# Reading a Minibinder Interface on a D15 Domain, One Mutant at a Time

The target, a bacterial surface antigen (D15) domain-containing protein from Chitinophagaceae: MMQPDGIAQSKTGIENYNMLSAGEAYVWMPVVHHKGRKGFYTEMRYNYEAAKTASVYAGKSFSRDAALSYDITPMAGLVLGEYTGGSAAVNMELEYKKVFFSSQTQYTLNKNDRAENFFFNWSELGYQPLKWFYAGASTQLTKLYRGKPVAEYGLMLGLVFSKITIPVYVFDPLGKNKNYIIGINAEW

The starting binder, a minibinder of 64 residues: GETYKEKIFRRYGNFNKGTDFRLELQINLSYSSAEVSENPKTREEAAELYPELLKIKEEIERSR

Computed backbone of the complex, before any changes:
């Protein structure tokens, strides 16, 4: 059986997000993930669900490399730290020509207090006109169990150098207090 | 121990000068906790904090 590059091969990725907002402490949010050749997927996060909180997810990647490429990964996880509980999540990647859509979604349950249960989504839609550059829009949406949904809208760009990507986000760009996210991400 | 107010500021930041997004999350968490928290002390403290956060939001909106 022939195995061309990018098909039925394992991938490992490291994402290093740095969150910077006026009047707020700096937050480092690393994410490490691995996809095996048969699609078994694992992901570890820190400071993602809450401050000083780690999480680990396992699931299965379902992907197709066609005119419309997709990679959809349902997964379940444990959340450990100052927020403790469990989570169900889905990662989604779509690509058509130079346009891509990426989304991370979870519903997370607090073992100590259901008032802290939440839905979270981080999505982005981008256009990559050059191999080294993309730009687009992003949103983060949070809904607490008994609260109204809250969305933050942003612009993004990214620089791509071989296996390294440097994404830059600015959320609430027309507001007084912007939230910046700068990443250094690698995948191989 | 840690008060409810201290806890949500630790989790969602101190919004004295924070983003509107983070303040909205604190408002929603205090509302959720006041309504459904399983800890009676948490329900009481959240019910006290919720109107304080709404007042802060109104002050911020008034200053725009």
């Amino acid at each position: 059986m022939m195995q061309p590059d990018g098909i039925a091969q394992s991938k490992t990725g490291i994402e290093n997000y740095n969150m910077l907002s006026a009047g707020e402490a700096y937050v480092w949010m690393p994410v490490v993930h691995h996809k095996g050749r048969k699609g078994f997927y694992t992901e570890m996060r820190y400071n993602y669900e809450a401050a000083k909180t780690a999480s680990v997810y396992a699931g299965k990647s379902f992907s197709r490399d066609a005119a419309l490429s997709y990679d959809i990964t349902p997964m379940a996880g444990l959340v450990l730290g100052e927020y403790t509980g469990g989570s169900a999540a889905v990662n989604m990647e779509l690509e058509y020509k130079k346009v891509f859509f990426s989304s991370q979604t979870q519903y997370t349950l607090n073992k100590n207090d259901r008032a802290e249960n939440f839905f979270f989504n981080w999505s982005e839609l981008g256009y990559q006109p050059l191999k080294w550059f993309y730009a687009g829009a992003s949103t983060q949406l949070t809904k607490l169990y008994r609260g109204k949904p809250v969305a933050e809208y942003g612009l993004m760009l990214g620089l791509v150098f071989s296996k390294i990507t440097i994404p830059v986000y600015v959320f609430d760009p027309l507001g007084k207090n912007k939230n910046y996210i700068i990443g250094i991400n690698a995948e191989w | 121990g840690e008060t409810y107010k201290e806890k949500i500021f630790r989790r969602y930041g101190n919004f004295n000068k924070g983003t509107d997004f983070r303040l909205e999350l604190q408002i929603n968490l205090s509302y959720s906790s006041a309504e459904v928290s399983e800890n009676p002390k948490t329900r009481e403290e959240a019910a006290e904090l919720y109107p304080e956060l709404l007042k802060i939001k109104e002050e911020i909106e008034r200053s725009r």

## The site

The D15 family includes outer-membrane beta-barrel proteins. On this target, the starting binder lies across strands, loops and a short helical stretch.

Two binder helices do most of the work. On helix 1, Lys7 forms a salt bridge with the target's Glu116, and Arg10 forms one with the target's Glu82. On helix 2, Phe21 packs on the target's Val150, Ala151 and Glu152, while Leu25 covers Thr142 and Val150. Further along, Ser32 hydrogen-bonds to the backbone of the target's Ala115 and Arg146, and Val36 rests on Ala115, Tyr145 and Arg146. The surface is thus mixed: greasy patches, acidic side chains and exposed backbone.

All structures and binding effects described here are computed from models, and no experiment has yet tested them.

The starting binder is the first reference. A mutant that is predicted to bind better replaces it.

## Phe21→Tyr

Q: Phe21, on helix 2, packs on the target's Val150, Ala151 and Glu152. What happens when its ring gains a hydroxyl?

A: The substitution is predicted to be helpful, and the mutant becomes the reference. Tyr21 keeps those three contacts, reaches Gln140 and hydrogen-bonds to Thr142. The likely reason is that tyrosine keeps the aromatic packing while adding a polar group.

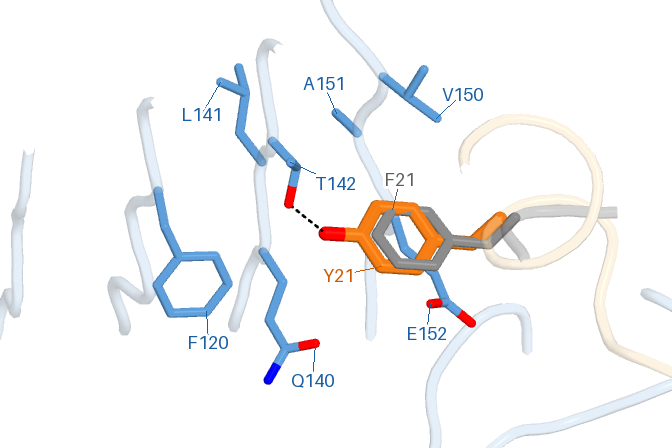
Phe21→Tyr in close-up, with the old side chain gray, the new one orange and target residues including Gln140, Thr142, Val150 and Glu152 blue. In every panel, a dashed line is a polar contact in that particular model; the text follows the consensus of the predictions, so the two can differ.

## Arg22→Ser / Asn28→Asp / Glu38→Asp

Q: Arg22 pairs with the target's Glu24 and hydrogen-bonds to Ser21. Asn28 packs on Gly147 and bonds to the backbone of Lys148. Glu38, in a loop, makes a backbone hydrogen bond to Asp113, whose charge matches its own. Can all three change together?

A: This mutant is predicted to bind worse, so the reference stays. Ser22 still hydrogen-bonds to the target's Glu24 but loses the salt bridge. Asp28 adds a bond to the backbone of Leu144, and Asp38 gains a salt bridge with Arg114. Contacts are both won and lost, and they don't show which substitution does the damage.

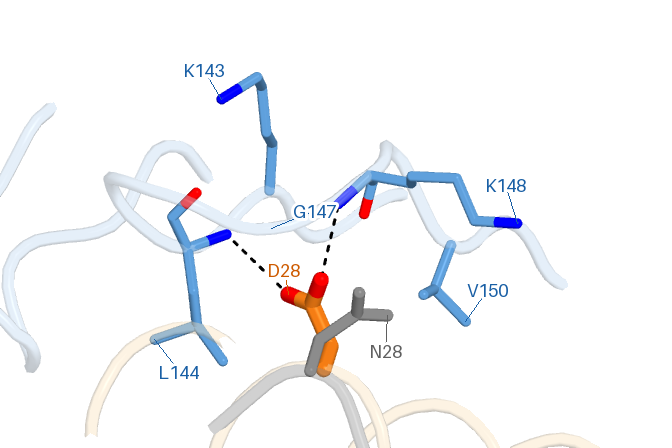
Asn28→Asp beside the target's Leu144, Gly147 and Lys148.

## Lys7→Tyr / Thr19→Glu / Tyr21→Lys

Q: Lys7 holds the target's Glu116 by a salt bridge. Thr19 packs on Asn177, Lys178 and Asn179, and Tyr21 has the contacts we have just seen. What if all three are exchanged?

A: The mutant is predicted to bind better and becomes the new reference. Tyr7 packs on and hydrogen-bonds to the target's Glu116. Glu19 only grazes Asn177, while Lys21 packs on Val150 and Glu152 and bonds to the backbone of Ala151. The whole binder shifts, and Lys17 now reaches Gln140. Tyr7 may help by adding ring packing to a polar contact, but the gain belongs to the trio.

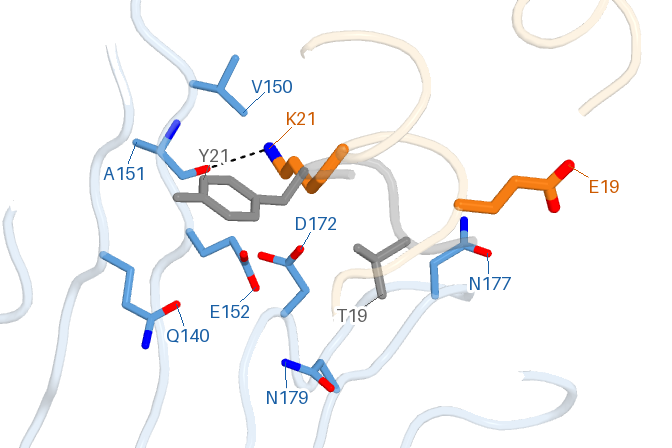
Tyr21→Lys and Thr19→Glu, with the target's Gln140, Val150, Glu152 and Asn177 among the residues drawn.

## Glu24→Asp / Ser32→Arg

Q: The binder's Glu24 packs on the target's Val150. Ser32 packs on Ala115 and Arg146 and hydrogen-bonds to the backbone of both. Does this stretch of helix 2 accept a shorter acid and a much longer base?

A: The pair is predicted to be very harmful, and the reference stands. The model no longer places the binder reliably, so no new contacts can be read. One plausible cause is that arginine is too large and too charged for a spot that suits a small, neutral serine.

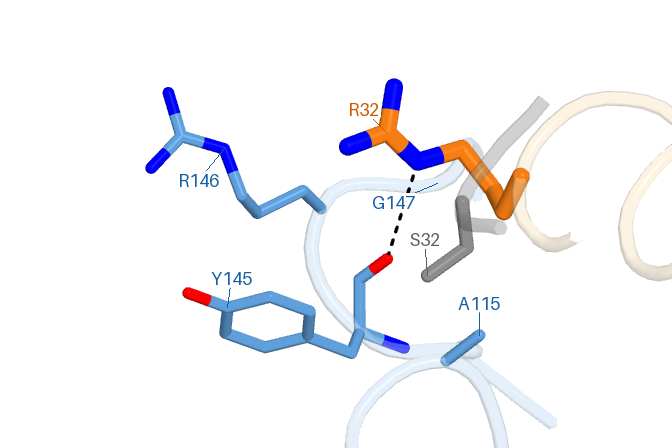
Ser32→Arg near the target's Ala115, Tyr145, Arg146 and Gly147.

## Lys17→Pro

Q: Lys17 sits in the loop between the first two helices. It hydrogen-bonds to the target's Gln140 and forms a salt bridge with Glu152. Can proline take its place?

A: It is predicted to be harmful, and the reference is unchanged. Pro17 lies only near Asn177, and both polar contacts vanish. Neighboring Asn16 also loses its packing on Met19. Proline's rigid ring probably disturbs the loop.

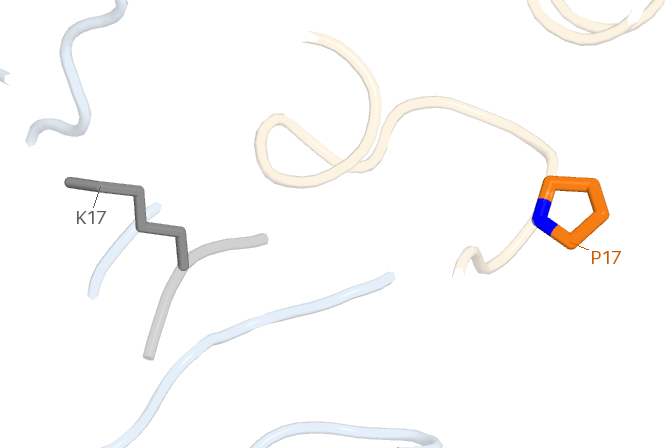
Lys17→Pro, with the old binder laid onto the new pose and no target residue close enough to be drawn.

## Asn16→Val

Q: One residue earlier, Asn16 packs on the target's Met19 and Val27, and its backbone hydrogen-bonds to Asn179. Would a greasy side chain do better among greasy neighbors?

A: No: this mutant is predicted to bind worse, and the reference holds. Val16 keeps Met19 and the backbone bond but loses Val27, while the binder's Arg22 stops packing on the target's Glu24. A branched side chain may crowd this loop.

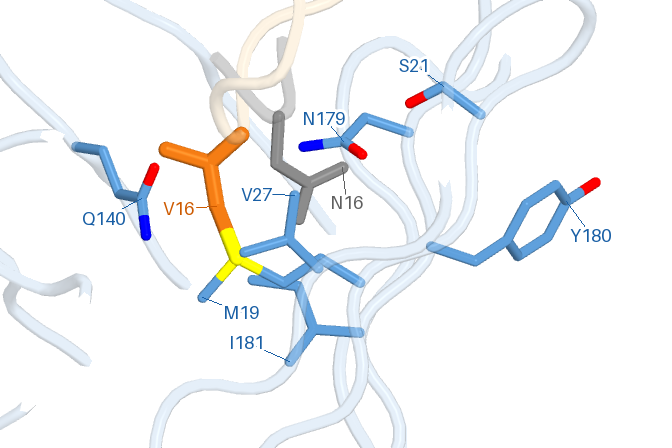
Asn16→Val, with the target's Met19, Val27 and Asn179 among the residues drawn.

## Glu19→Thr / Ser32→Asp

Q: Glu19 hardly meets the target, whereas Ser32 bonds to the backbone of Ala115 and Arg146. What follows if threonine returns at 19 and an acid enters at 32?

A: The mutant is predicted to bind far worse, leaving the reference in place. Thr19 packs on Asn177. Asp32 keeps its bond to the backbone of Arg146 but loses the one to Ala115, and Lys21 loses its bond to the backbone of Ala151. A charged group may suit the serine's place poorly, though the two substitutions are not separated.

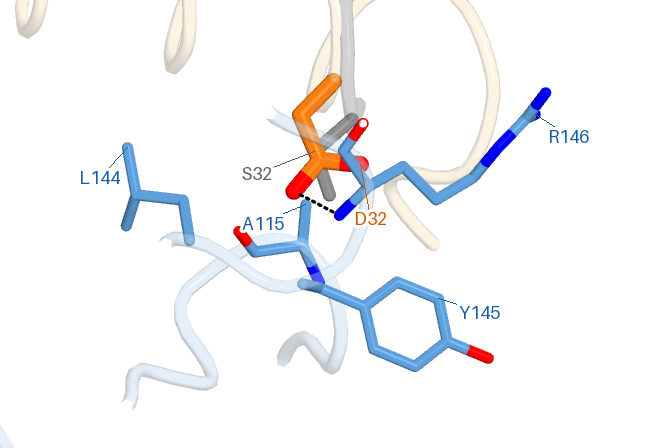
Ser32→Asp with the target's Ala115, Leu144, Tyr145 and Arg146.

## Asn16→Gly / Arg22→Ser

Q: Asn16 still packs on Met19 and Val27, and Arg22 still pairs with the target's Glu24. What if both side chains are cut back?

A: The pair is predicted to be helpful, and it gives us a new reference. The backbone of Gly16 hydrogen-bonds to the target's Ser21, Glu24 and Asn179, and Ser22 hydrogen-bonds to Glu24. Nearby, Asn14 bonds to the backbone of Ala25, and Phe15 packs on Tyr48 and Ala51. Perhaps the missing side chain at 16 lets the loop settle closer, but the two substitutions share the credit.

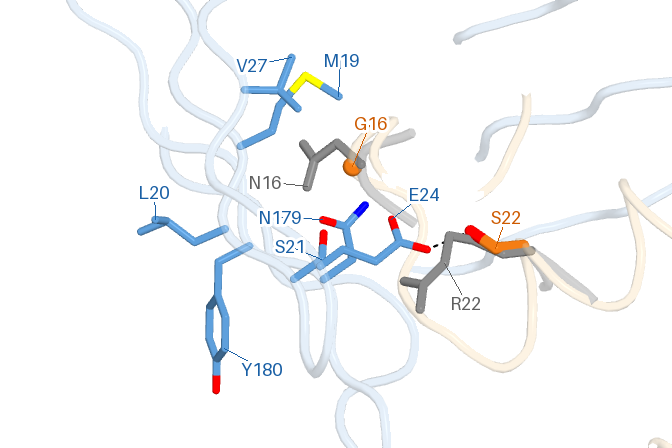
Asn16→Gly and Arg22→Ser, with the target's Met19, Ser21, Glu24 and Asn179 among the residues drawn.

## Tyr12→Ile / Phe15→Gln / Arg64→Glu

Q: Phe15 packs on the target's Tyr48, Glu49, Ala50 and Ala51. Tyr12 and Arg64 make only marginal contact, the first with Glu24 and Leu144, the second with Lys176 and Asn177. Can all three be replaced?

A: The mutant is predicted to bind far worse, and the reference remains. Its placement is too uncertain for contacts to be read. Swapping an aromatic ring for polar glutamine at 15 could cost packing, but the blame can't be divided.

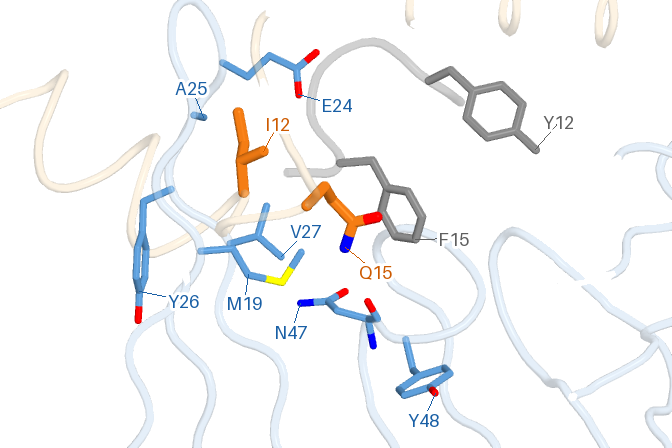
Phe15→Gln and Tyr12→Ile, with the variant laid onto the earlier design's pose near the target's Glu24, Ala25 and Tyr48.

## Val36→Ala / Arg64→Met

Q: Val36, near the end of helix 2, packs on the target's Ala115, Tyr145 and Arg146. Arg64 barely reaches Lys176 and Asn177. Is a smaller residue enough at 36, with methionine at 64?

A: The pair is predicted to be very harmful, so the reference does not move. Again the binder has no dependable placement. Alanine offers less surface for packing than valine, a possible reason, although Arg64 changes too.

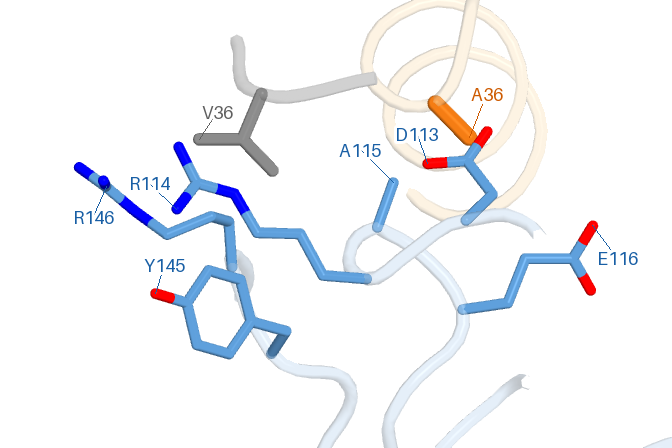
Val36→Ala, with the variant laid onto the earlier design's pose near the target's Ala115, Tyr145 and Arg146.

## Lys17→Leu

Q: Lys17 now has a backbone hydrogen bond to the target's Glu24, besides its side-chain contacts with Gln140 and Glu152. What if the side chain turns greasy?

A: It is predicted to be harmless, with binding about the same, and the reference is kept. Leu17 retains the backbone bond and loses both side-chain contacts. Phe15 shifts from Tyr48 and Glu49 towards Val27 and Asn47. The lysine's polar contacts may therefore be worth little overall.

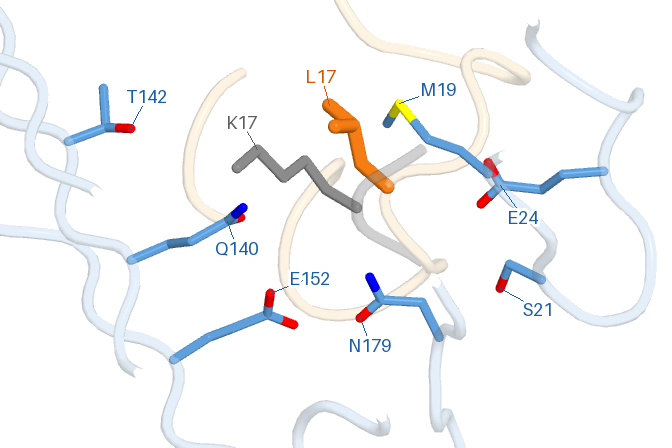
Lys17→Leu, with the target's Glu24, Gln140 and Glu152 among the residues drawn.

## Arg10→Leu / Asn14→Tyr

Q: Arg10 forms a salt bridge with the target's Glu82, and Asn14 hydrogen-bonds to the backbone of Ala25. Can leucine and tyrosine stand in?

A: This mutant is predicted to bind far worse, and the reference survives. No trustworthy new contacts emerge. Leucine cannot pair with an acid as arginine does, which may contribute, but the bulky Tyr14 arrives at the same time.

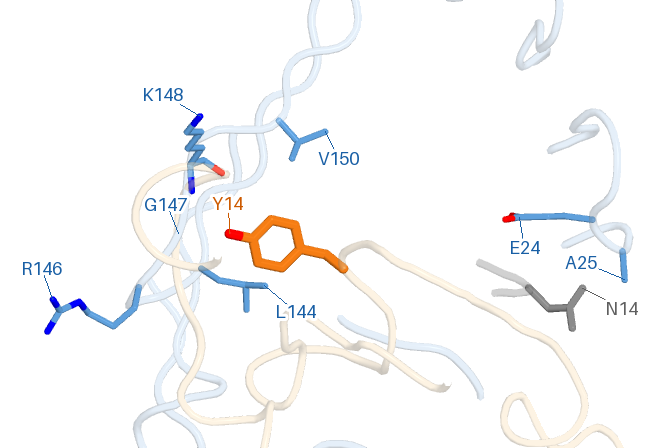
Asn14→Tyr, with the variant laid onto the earlier design's pose near the target's Glu24, Ala25 and Leu144.

## Lys17→Gln / Glu24→Gln

Q: Lys17 has the contacts just described, and the binder's Glu24 packs on Val150. Does removing both charges matter?

A: The pair is predicted to be harmful, and the reference stays. Gln17 keeps only the backbone bond to the target's Glu24, while Gln24 still packs on Val150. Lys21 gains a salt bridge with Glu152 but loses its bond to the backbone of Ala151. Leucine at 17 loses the same side-chain contacts harmlessly, so that loss alone does not explain the result.

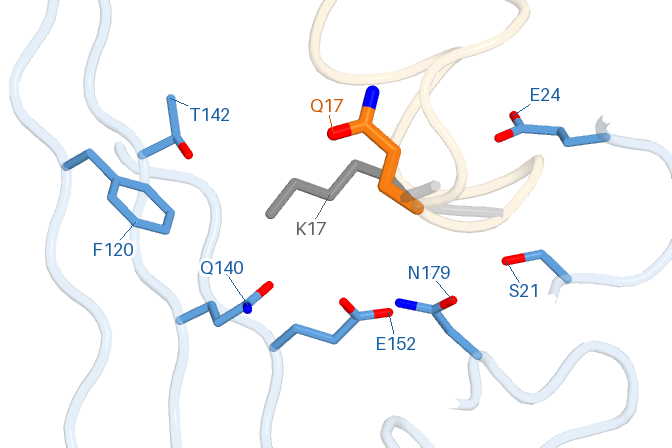
Lys17→Gln, with the target's Glu24, Gln140 and Glu152 among the residues drawn.

## Thr42→Ile

Q: Thr42, on helix 3, comes only marginally close to the target's Asp113. Does a greasier side chain change anything?

A: Hardly: it is predicted to be harmless, and the reference is retained. Ile42 has the same faint contact. A position this far out probably has little influence.

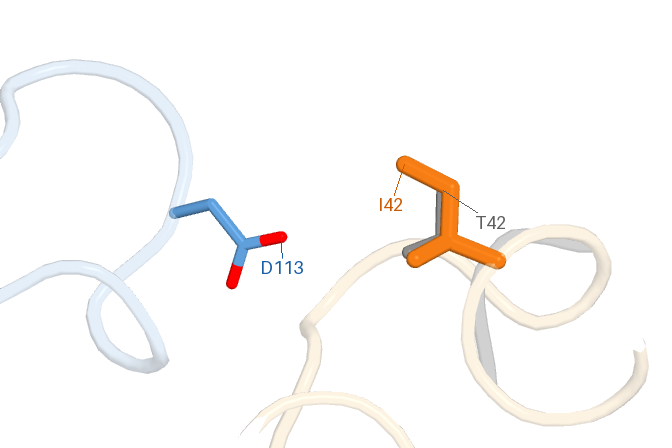
Thr42→Ile near the target's Asp113.

## Tyr7→Arg

Q: Tyr7 packs on and hydrogen-bonds to the target's Glu116. Would arginine, with a full positive charge, grip that acid better?

A: It is predicted to bind far worse, so the reference keeps its tyrosine. Arg7 does form the salt bridge, but the packing on Glu116 disappears. Asn14 also loses its bond to the backbone of Ala25, and Phe15 its packing on Tyr48 and Glu49. Charge pairing alone seems not to replace what the ring provides.

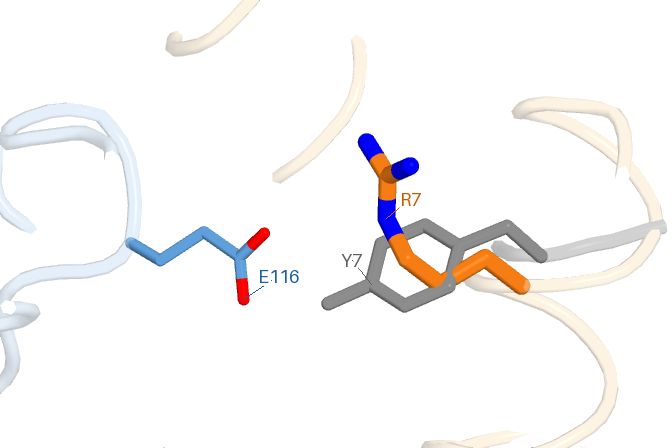
Tyr7→Arg beside the target's Glu116.

## Lys21→Phe / Val36→Phe

Q: Lys21 packs on Val150 and Glu152 and bonds to the backbone of Ala151, while Val36 packs on Ala115, Tyr145 and Arg146. Are two large rings an improvement?

A: Together they are predicted to be very harmful, and the reference is untouched. Phe21 packs on Val150, Ala151 and Glu152 but has no hydrogen bond. Phe36 loses Ala115, and several loop bonds to the target's Glu24 and Ala25 break. Phenylalanine may be too bulky at 36, but the pair leaves this open.

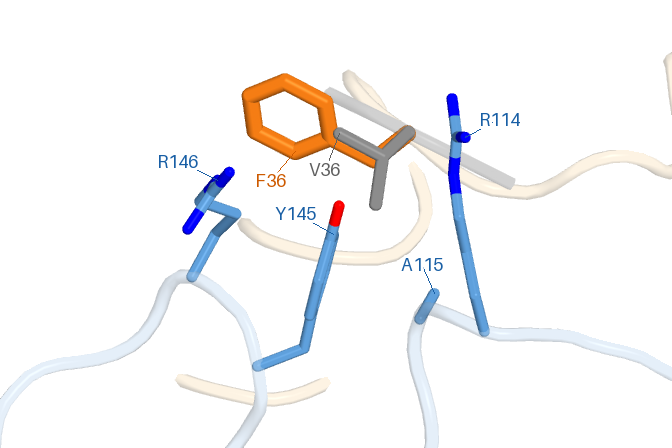
Val36→Phe with the target's Arg114, Ala115, Tyr145 and Arg146.

## Gly18→Pro / Glu19→Thr / Ser32→Asp

Q: Gly18 makes a backbone hydrogen bond to the target's Glu24, Glu19 packs on Gly23, and Ser32 bonds to the backbone of Ala115 and Arg146. Can all three change?

A: The mutant is predicted to bind far worse, and the reference stands. Pro18 loses its backbone bond. Thr19 gains hydrogen bonds to the target's Glu24, and Asp32 bonds to the backbone of Tyr145, Arg146 and Gly147 but not Ala115. Rigid proline may disturb the loop, yet the new bonds make the size of the loss hard to explain.

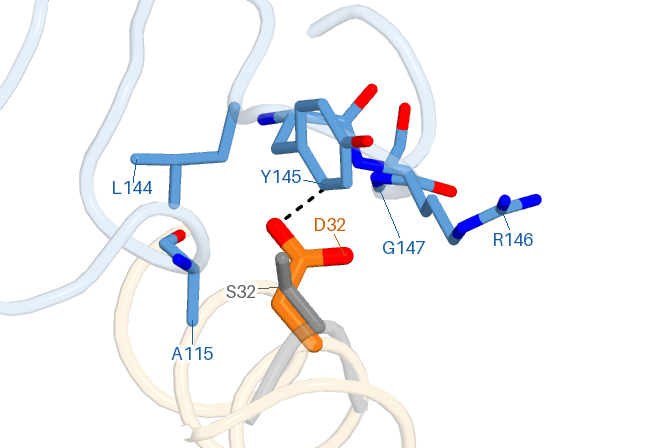
Ser32→Asp with the target's Ala115, Tyr145, Arg146 and Gly147.

## The final design

The overall best is the mutant that brought in Gly16 and Ser22. It also carries Tyr7, Glu19 and Lys21, and is predicted to bind far better than the starting binder.

The final binder: GETYKEYIFRRYGNFGKGEDKSLELQINLSYSSAEVSENPKTREEAAELYPELLKIKEEIERSR

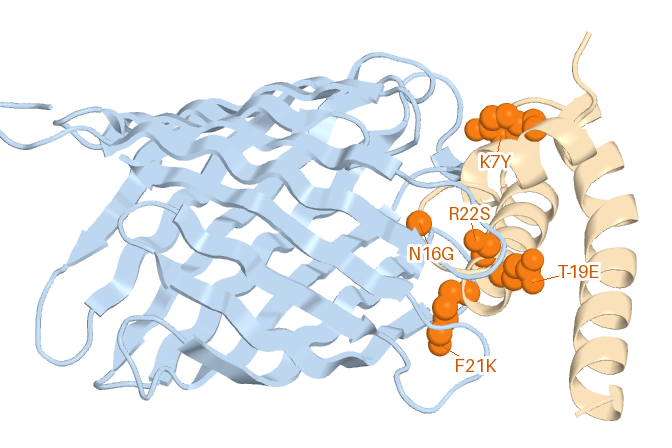
The whole final complex, with the target pale blue, the binder pale orange and the side chains that differ from the start shown as orange spheres.

## What this target wants from a binder

At position 7, the predictions favor an aromatic ring with a polar group, packed on the target's Glu116; arginine fares far worse despite its salt bridge. At 21, tyrosine improves on phenylalanine, and lysine belongs to a still better trio.

The loop from 14 to 18 carries much of the interface. The predictions favor a slim residue at 16, with glycine in a winning pair and valine losing alone. Position 17 tolerates leucine but not proline. Keeping Asn14, aromatic Phe15 and flexible Gly18 looks prudent, though their replacements were tried only in company.

Along helix 2, small, neutral Ser32 and mid-sized Val36 are the safer choices near Ala115 and Arg146. Every mutant that changes either is predicted to bind far worse, but always with another substitution present. Arg10, facing the target's Glu82, deserves the same caution. Position 42 matters little, at least for isoleucine.

Above all, avoid judging a substitution by one new bond: a salt bridge gained can accompany a much worse predicted interface.